Side-chain changes in a nanobody against a UVR domain protein

The target is a UVR domain-containing protein from Eubacteriales, possibly just one domain of it. Its site is a largely helical surface, with a nonpolar patch among polar and positively charged residues.

Target sequence: MRAKEKEDIRKRISAINTARIASFSAGGLPVKNMDEEKGFAVGQIRVLHREMKEAIKKEDYEGAALIRNTIQVWAKKLGEN

Starting nanobody: QVQLVESGGGLVQPGGSLRLSCAASGFGFTVLYMGWYRQAPGKQRELVARFYSNGNTDYADSVKGRFTISGDNAKNTVYLQMNSLKPEDTAVYYCNALIIDDSNGGAIYLYWGQGTQVTVSS

Predicted structure:
């Protein structure tokens, strides 16, 4: 990914992070203080999760499995320091 | 509300085995991954293993071939089988879980367990 593409993604992620609903509930910590790639990953996971649930409702289990694989890629980004 | 319940730590001789378990309890959420970190005295916390909801796994290089993570997505439970234990595996082991909350617009949270001590000593 070229530096200009990273810069553009970074600006979009910053906007997503500002609007992200994050709360401290009992026992849980919100995913905060992330670099831009982690913030982008949060946005991607939220969209993909919604799409996966829709695919399951339509009994498109093959599509749901493909979406779940994509979610894993982004979830790994959140797990990296 | 999500709670992590972990078990399985203890004292074991070098070369021995232990199995850790961790279950995420509650409702209205989807687990994206569960995993184990460890922290020895005076060291930074490090990833040991992670189990993703699609079945993929990650391992630290120091445990590959000796530790196996597995999971049961229906029970939101992860297991860490630790074989060929060495004194350098001595640490507090923490379960964690990355979840997405189905009930509040998909907020993403990281939960940690309280930790369980693993001691490998003669």
């Amino acid at each position: 990914m070229r530096a200009k593409e990273k810069e553009d993604i970074r600006k979009r992620i910053s906007a997503i992070n500002t609007a992200r609903i994050a709360s401290f509930s009992a026992g849980g910590l919100p995913v905060k203080n992330m670099d831009e790639e982690k913030g982008f990953a949060v946005g991607q996971i939220r969209v993909l999760h919604r799409e996966m649930k829709e695919a399951i409702k339509k009994e498109d289990y093959e599509g749901a499995a493909l979406i779940r694989n994509t979610i894993q890629v982004w979830a790994k980004k959140l797990g990296e320091n | 509300q999500v709670q992590l319940v972990e078990s399985g730590g203890g004292l074991v001789q070098p070369g021995g085995s232990l199995r850790l378990s961790c279950a995420a309890s509650g409702f209205g959420f989807t687990v994206l991954y569960m995993g184990w970190y460890r922290q020895a005295p005076g060291k930074q916390r490090e990833l040991v293993a992670r189990f993703y909801s699609n079945g993929n796994t990650d391992y630290a290089d120091s445990v590959k071939g000796r530790f196996t993570i597995s999971g049961d997505n229906a029970k939101n439970t992860v297991y860490l089988q630790m074989n060929s234990l060495k004194p350098e595996d001595t640490a507090v082991y923490y379960c964690n879980a990355l979840i997405i909350d189905d009930s509040n617009g998909g907020a993403i949270y990281l939960y940690w367990g309280q930790g369980t001590q693993v001691t490998v000593s003669s």

Numbering is sequential along each chain, not by an antibody scheme. At the start, the binder's CDR1 loop meets target I45, H49 and A75, CDR2 lies along target R68 to K76, and CDR3 reaches target V42 to K53, L78 and the stretch around L29. All structures and outcomes here are computed, and none is measured.

Q: Binder I100 rests on target R46 and H49, and the backbone of binder G106 hydrogen-bonds to that arginine. How do I100Y and G106R fare?

A: The design ranks far worse than the start. The model cannot place it reliably, so no contacts explain why. Tyrosine may be too bulky, or arginine may be repelled by this positive surface.

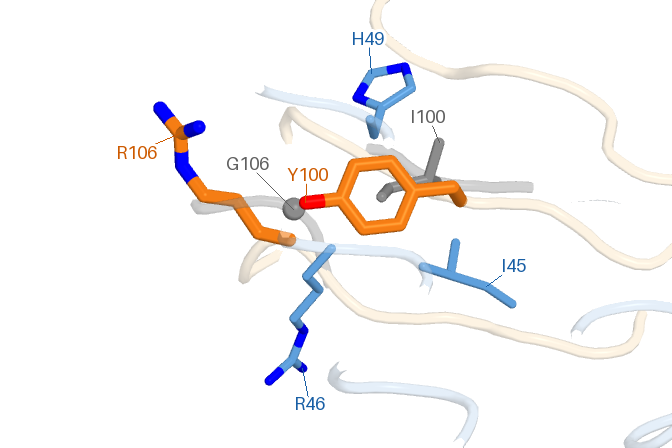
I100Y and G106R, with old side chains gray, new ones orange, and target I45, R46 and H49 blue. Here and below, any dashes link polar atoms that lie close in one sampled model; a bond that most other predictions lack is treated as absent in the text.

Q: What about G106E with Y109S? The glycine's backbone bonds to target R46, while the tyrosine hydrogen-bonds to target S23 and touches P30.

A: This ranks better and becomes the running best. Binder E106 forms salt bridges with target R50 and K53, while binder S109 has no lasting contact. The pose shifts, releasing target G27 to L29. Matching charges plausibly help, though neither change is tested alone.

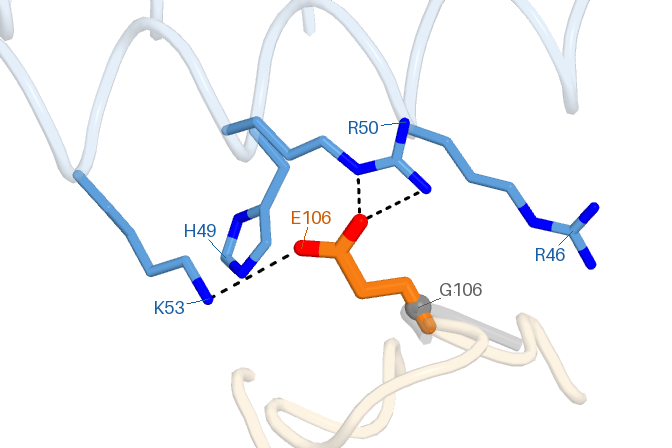
G106E beside target R46, H49, R50 and K53.

Q: Binder S53 grazes target R68, and binder L98 sits against target A75 and L78. What follows from S53T and L98R?

A: The calculation strongly disfavors them. The threonine hydrogen-bonds to target R68 and Q72, but the new arginine loses target A75, and binder N54 lets go of target R68 and N69. A long, charged side chain probably suits the nonpolar patch poorly.

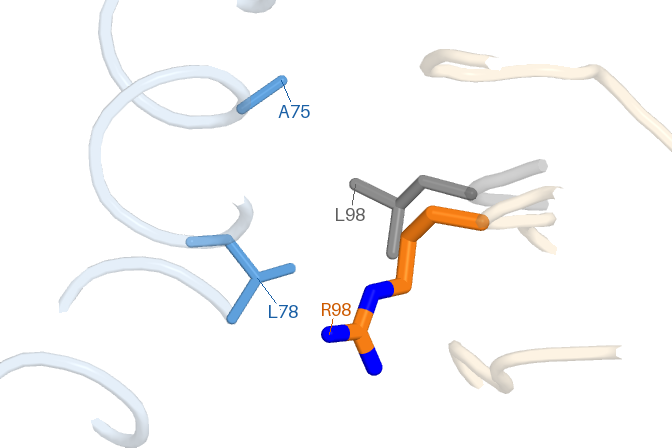
L98R with target A75 and L78.

Q: Binder Y33 lies on target A75 and G79, and binder S53 only brushes target R68. What do Y33W and S53N do?

A: They are predicted to be beneficial, and both join the running best. The tryptophan keeps both contacts and hydrogen-bonds to the backbone of target A75. The asparagine rests on target R68 and bonds to Q72. In the shifted pose, binder L32 reaches target Q72 and A75, and binder framework R45 pairs with target E80. The broader ring and added polar contacts may both contribute.

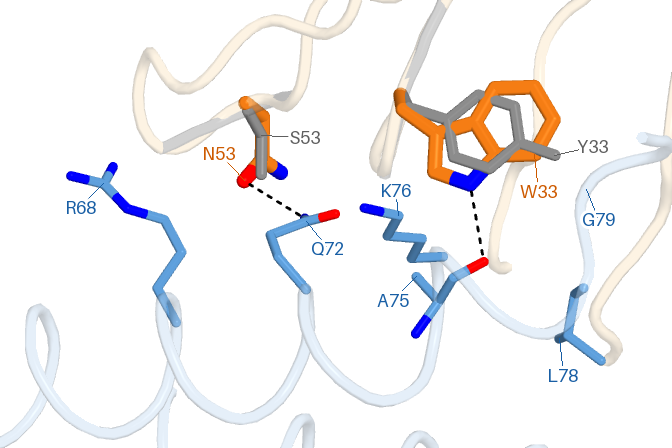
Y33W and S53N near target R68, Q72, A75 and G79, with the old binder laid onto the new pose.

Q: Binder L32 touches target A75, and the backbones of binder L32 and G105 bond to target Q72 and R46, respectively. How do L32I and G105F compare?

A: By the model, this design is less likely to bind. Both backbone bonds survive, but isoleucine loses target A75 and phenylalanine adds no packing. Branching near the backbone may fit poorly at 32, or the loop may miss glycine's flexibility.

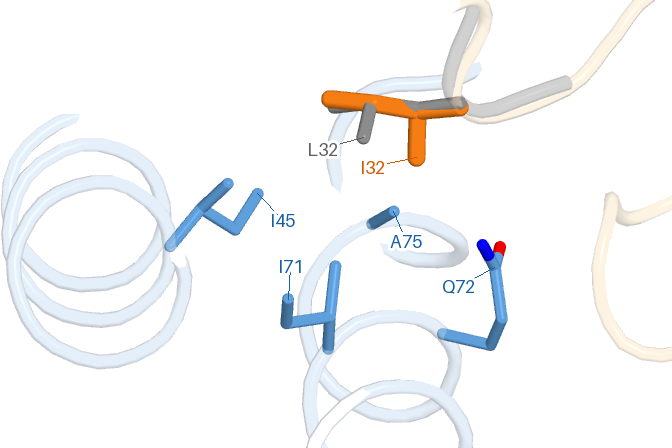
L32I among target I45, I71, Q72 and A75.

Q: Binder W33 covers target A75 and G79, and binder I100 contacts target R46 and H49. What happens with W33R and I100V?

A: The ranking is far worse. No dependable pose emerges, so it is only a guess that losing the ring and shortening the isoleucine removes needed packing.

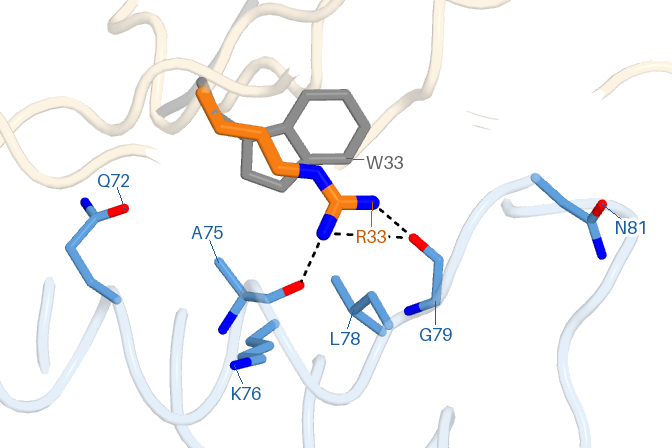
W33R near target A75, K76 and G79.

Q: Binder G28 has no steady partner, while binder L98 meets target A75 and L78. What is the effect of G28S and L98F?

A: The pair is predicted to be strongly deleterious. Serine remains unengaged and phenylalanine keeps both contacts, but the pose moves and binder Y37 and R45 lose target E80. The larger ring may push the framework away.

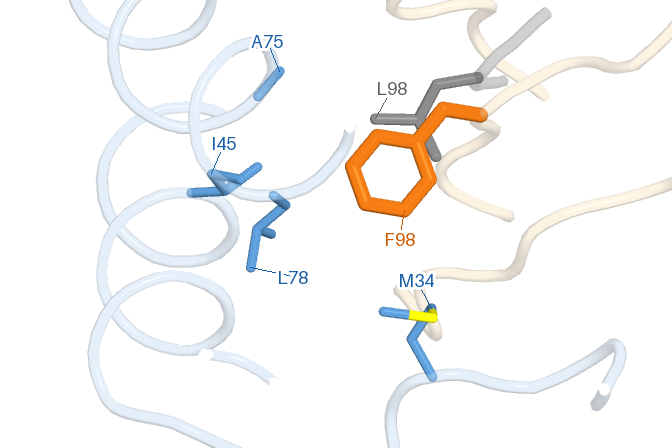
L98F with target M34, I45, A75 and L78.

Q: Binder E106 makes salt bridges to target R50 and K53, and binder L110 once again shares a backbone hydrogen bond with target L29. Where do E106L and L110S lead?

A: The calculation favors this design, making it the running best. The new leucine lies against target R46 and bonds to it through its backbone, while serine holds no stable contact. The pose shifts and binder I100 leaves target R46. Packing along the arginine's carbon chain may offset the lost salt bridges, but the contacts do not clearly explain the gain.

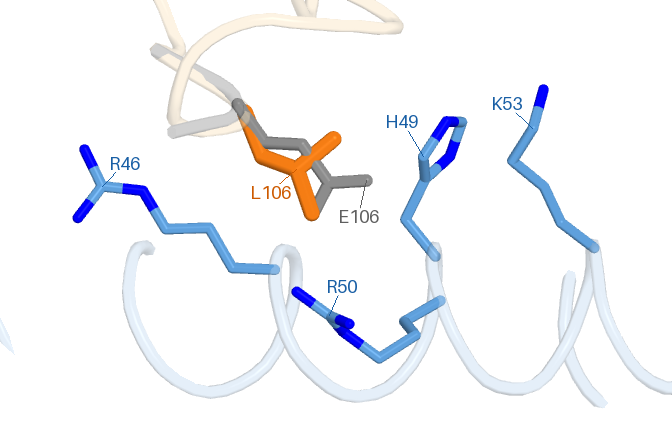
E106L beside target R46, H49, R50 and K53.

Q: Binder W33 bonds to target A75 and covers G79, and binder I108 nestles against target V42 and I45. How about W33L with I108V?

A: This is much less likely to bind, by the model. Leucine retains only packing on target A75, valine reaches only target V42, and binder Y37 loses target E80. Both smaller side chains probably leave space unfilled.

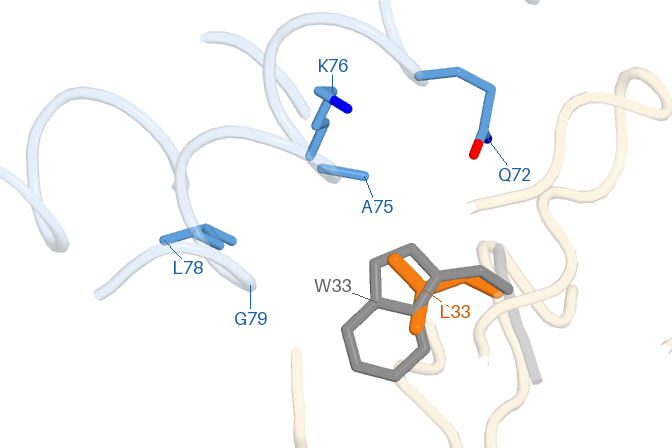
W33L facing target A75, L78 and G79.

Q: Binder D102 hydrogen-bonds to target H49 and forms a salt bridge with K53, while binder I108 touches target V42 and I45. What comes of D102M and I108Q?

A: They rank far worse, and the binder's placement is uncertain. Methionine cannot form the salt bridge, and glutamine brings a polar group to a nonpolar spot, so either could be responsible.

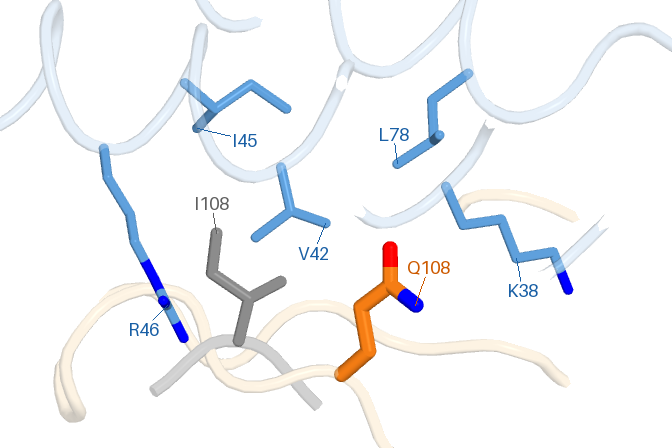
I108Q near target V42, I45 and L78.

Q: Binder Y52 leans on target Q72 and K76, and binder I108 on target V42 and I45. How do Y52I and I108V perform?

A: They are heavily disfavored by the calculation. Isoleucine keeps the tyrosine's partners, but valine again misses target I45, and binder N53 loses target R68. The repeat casts suspicion on I108V without isolating it.

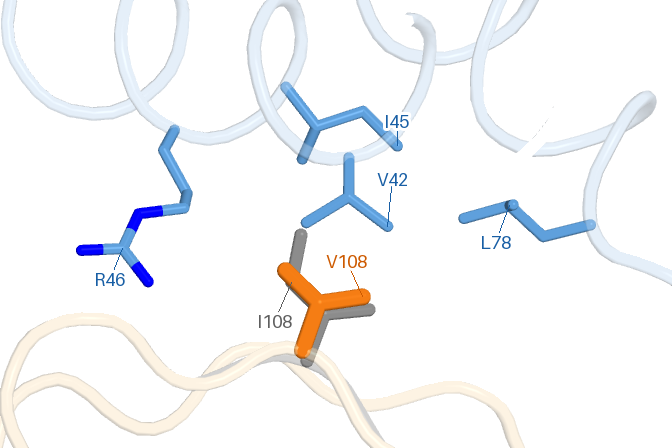
I108V with target V42, I45, R46 and L78.

Q: With binder Y52 still on target Q72 and K76, and binder I108 on target V42 and I45, what do Y52N and I108Y give?

A: The model finds binding much less likely and offers no trustworthy pose. Tyrosine may overfill the space at 108, though losing the ring at 52 could also matter.

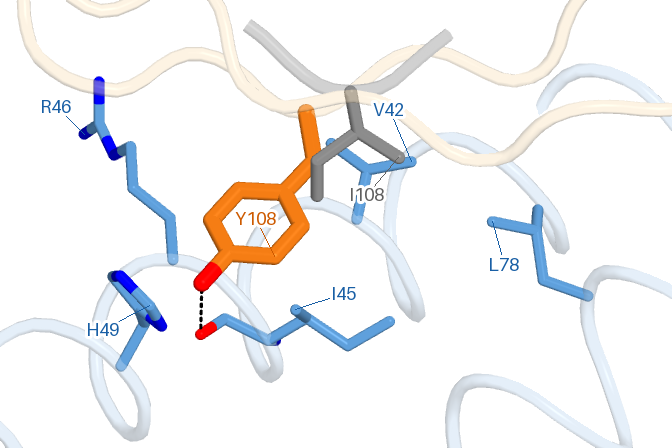
I108Y among target V42, I45, H49 and L78.

Q: Binder L32 contacts target Q72 and A75, and binder I100 now rests on target H49 alone. What results from L32S and I100N?

A: The predicted effect is severely deleterious, with no reliable structure to inspect. Both changes replace nonpolar side chains with polar ones, which may undermine packing against the helices.

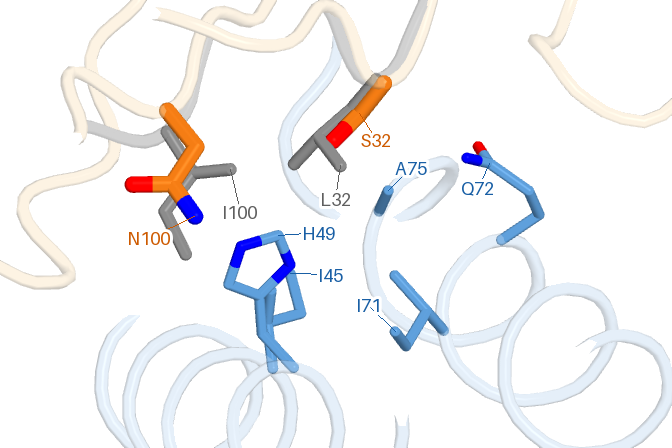
L32S and I100N near target I45, H49, Q72 and A75, with the variant laid onto the earlier design's pose.

Q: Binder Y52 touches target Q72 and K76, and binder L106 holds target R46. How does a design with Y52V and L106F rank?

A: Far worse. Phenylalanine spreads over target I45, R46 and H49 but loses the backbone bond, and valine loses target K76. Binder W33 and Y37 also give up hydrogen bonds to the target backbone. The extra packing apparently cannot repay these losses.

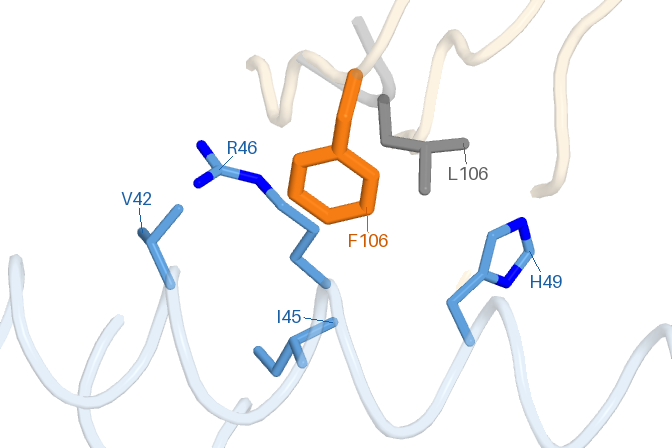
L106F beside target V42, I45, R46 and H49.

Q: Binder Y52 lies across target Q72 and K76, while binder G105 now just skims target R46. What about Y52Q and G105D?

A: The pair is predicted to be roughly neutral, so the running best stays. Glutamine loses target K76 but hydrogen-bonds to the side chain and backbone of target Q72, and the aspartate's backbone bonds to target R46. These bonds may compensate for the missing ring.

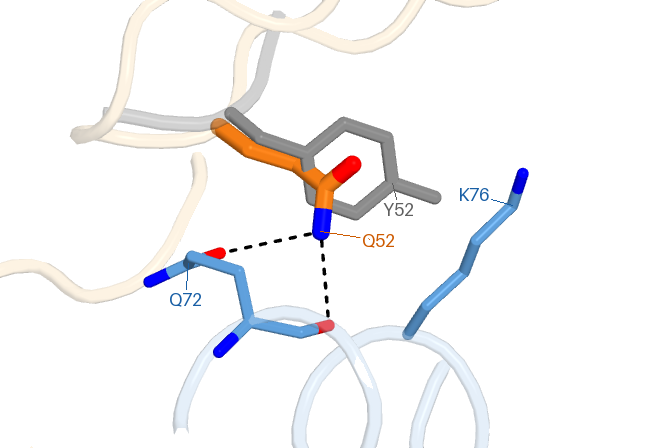
Y52Q with target Q72 and K76.

Q: Binder T30 sits on target H49, and binder N53 touches target R68 and bonds to Q72. What do T30S and N53D bring?

A: This design ranks worse. Aspartate gains a salt bridge with target R68 but drops the Q72 bond, serine scarcely reaches target H49 and K53, and binder L32 loses target Q72 and A75. The new charge pair seems not to make up for the looser fit.

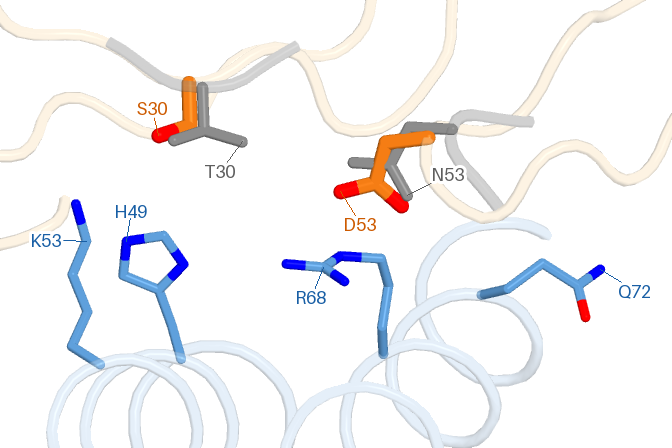
N53D and T30S near target H49, K53, R68 and Q72.

The best design overall carries Y33W, S53N, G106L (by way of glutamate), Y109S and L110S. It ranks far better than the start, and its interface is predicted with confidence.

Final sequence: QVQLVESGGGLVQPGGSLRLSCAASGFGFTVLWMGWYRQAPGKQRELVARFYNNGNTDYADSVKGRFTISGDNAKNTVYLQMNSLKPEDTAVYYCNALIIDDSNGLAISSYWGQGTQVTVSS

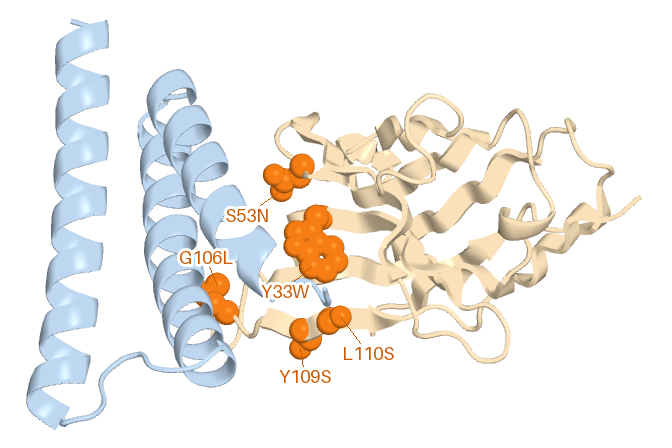
The whole final complex, with the target pale blue, the binder pale orange, and side chains that differ from the start as orange spheres.

Because the changes come in pairs, lessons about single positions are inferences. The predictions favor a closely fitted nonpolar center: binder W33 over target A75 and G79, leucines at binder 32 and 98 against target A75, binder I100 on target H49, and binder I108 on target V42 and I45.

Around that center, they favor binder T30 on target H49, asparagines at binder 53 and 54 bonding to target Q72 and N69, and salt bridges from binder D102, D58 and R45 to target K53, K76 and E80, respectively. Binder 106 does best as leucine against target R46, alongside serine at binder 110. Binder 52 suits tyrosine, or glutamine when paired with G105D.

The predictions argue against shrinking, enlarging or adding polarity to the central aliphatic side chains, against giving up the ring at binder 33, and against gaining a local contact at the expense of the hold on target Q72, A75 and E80.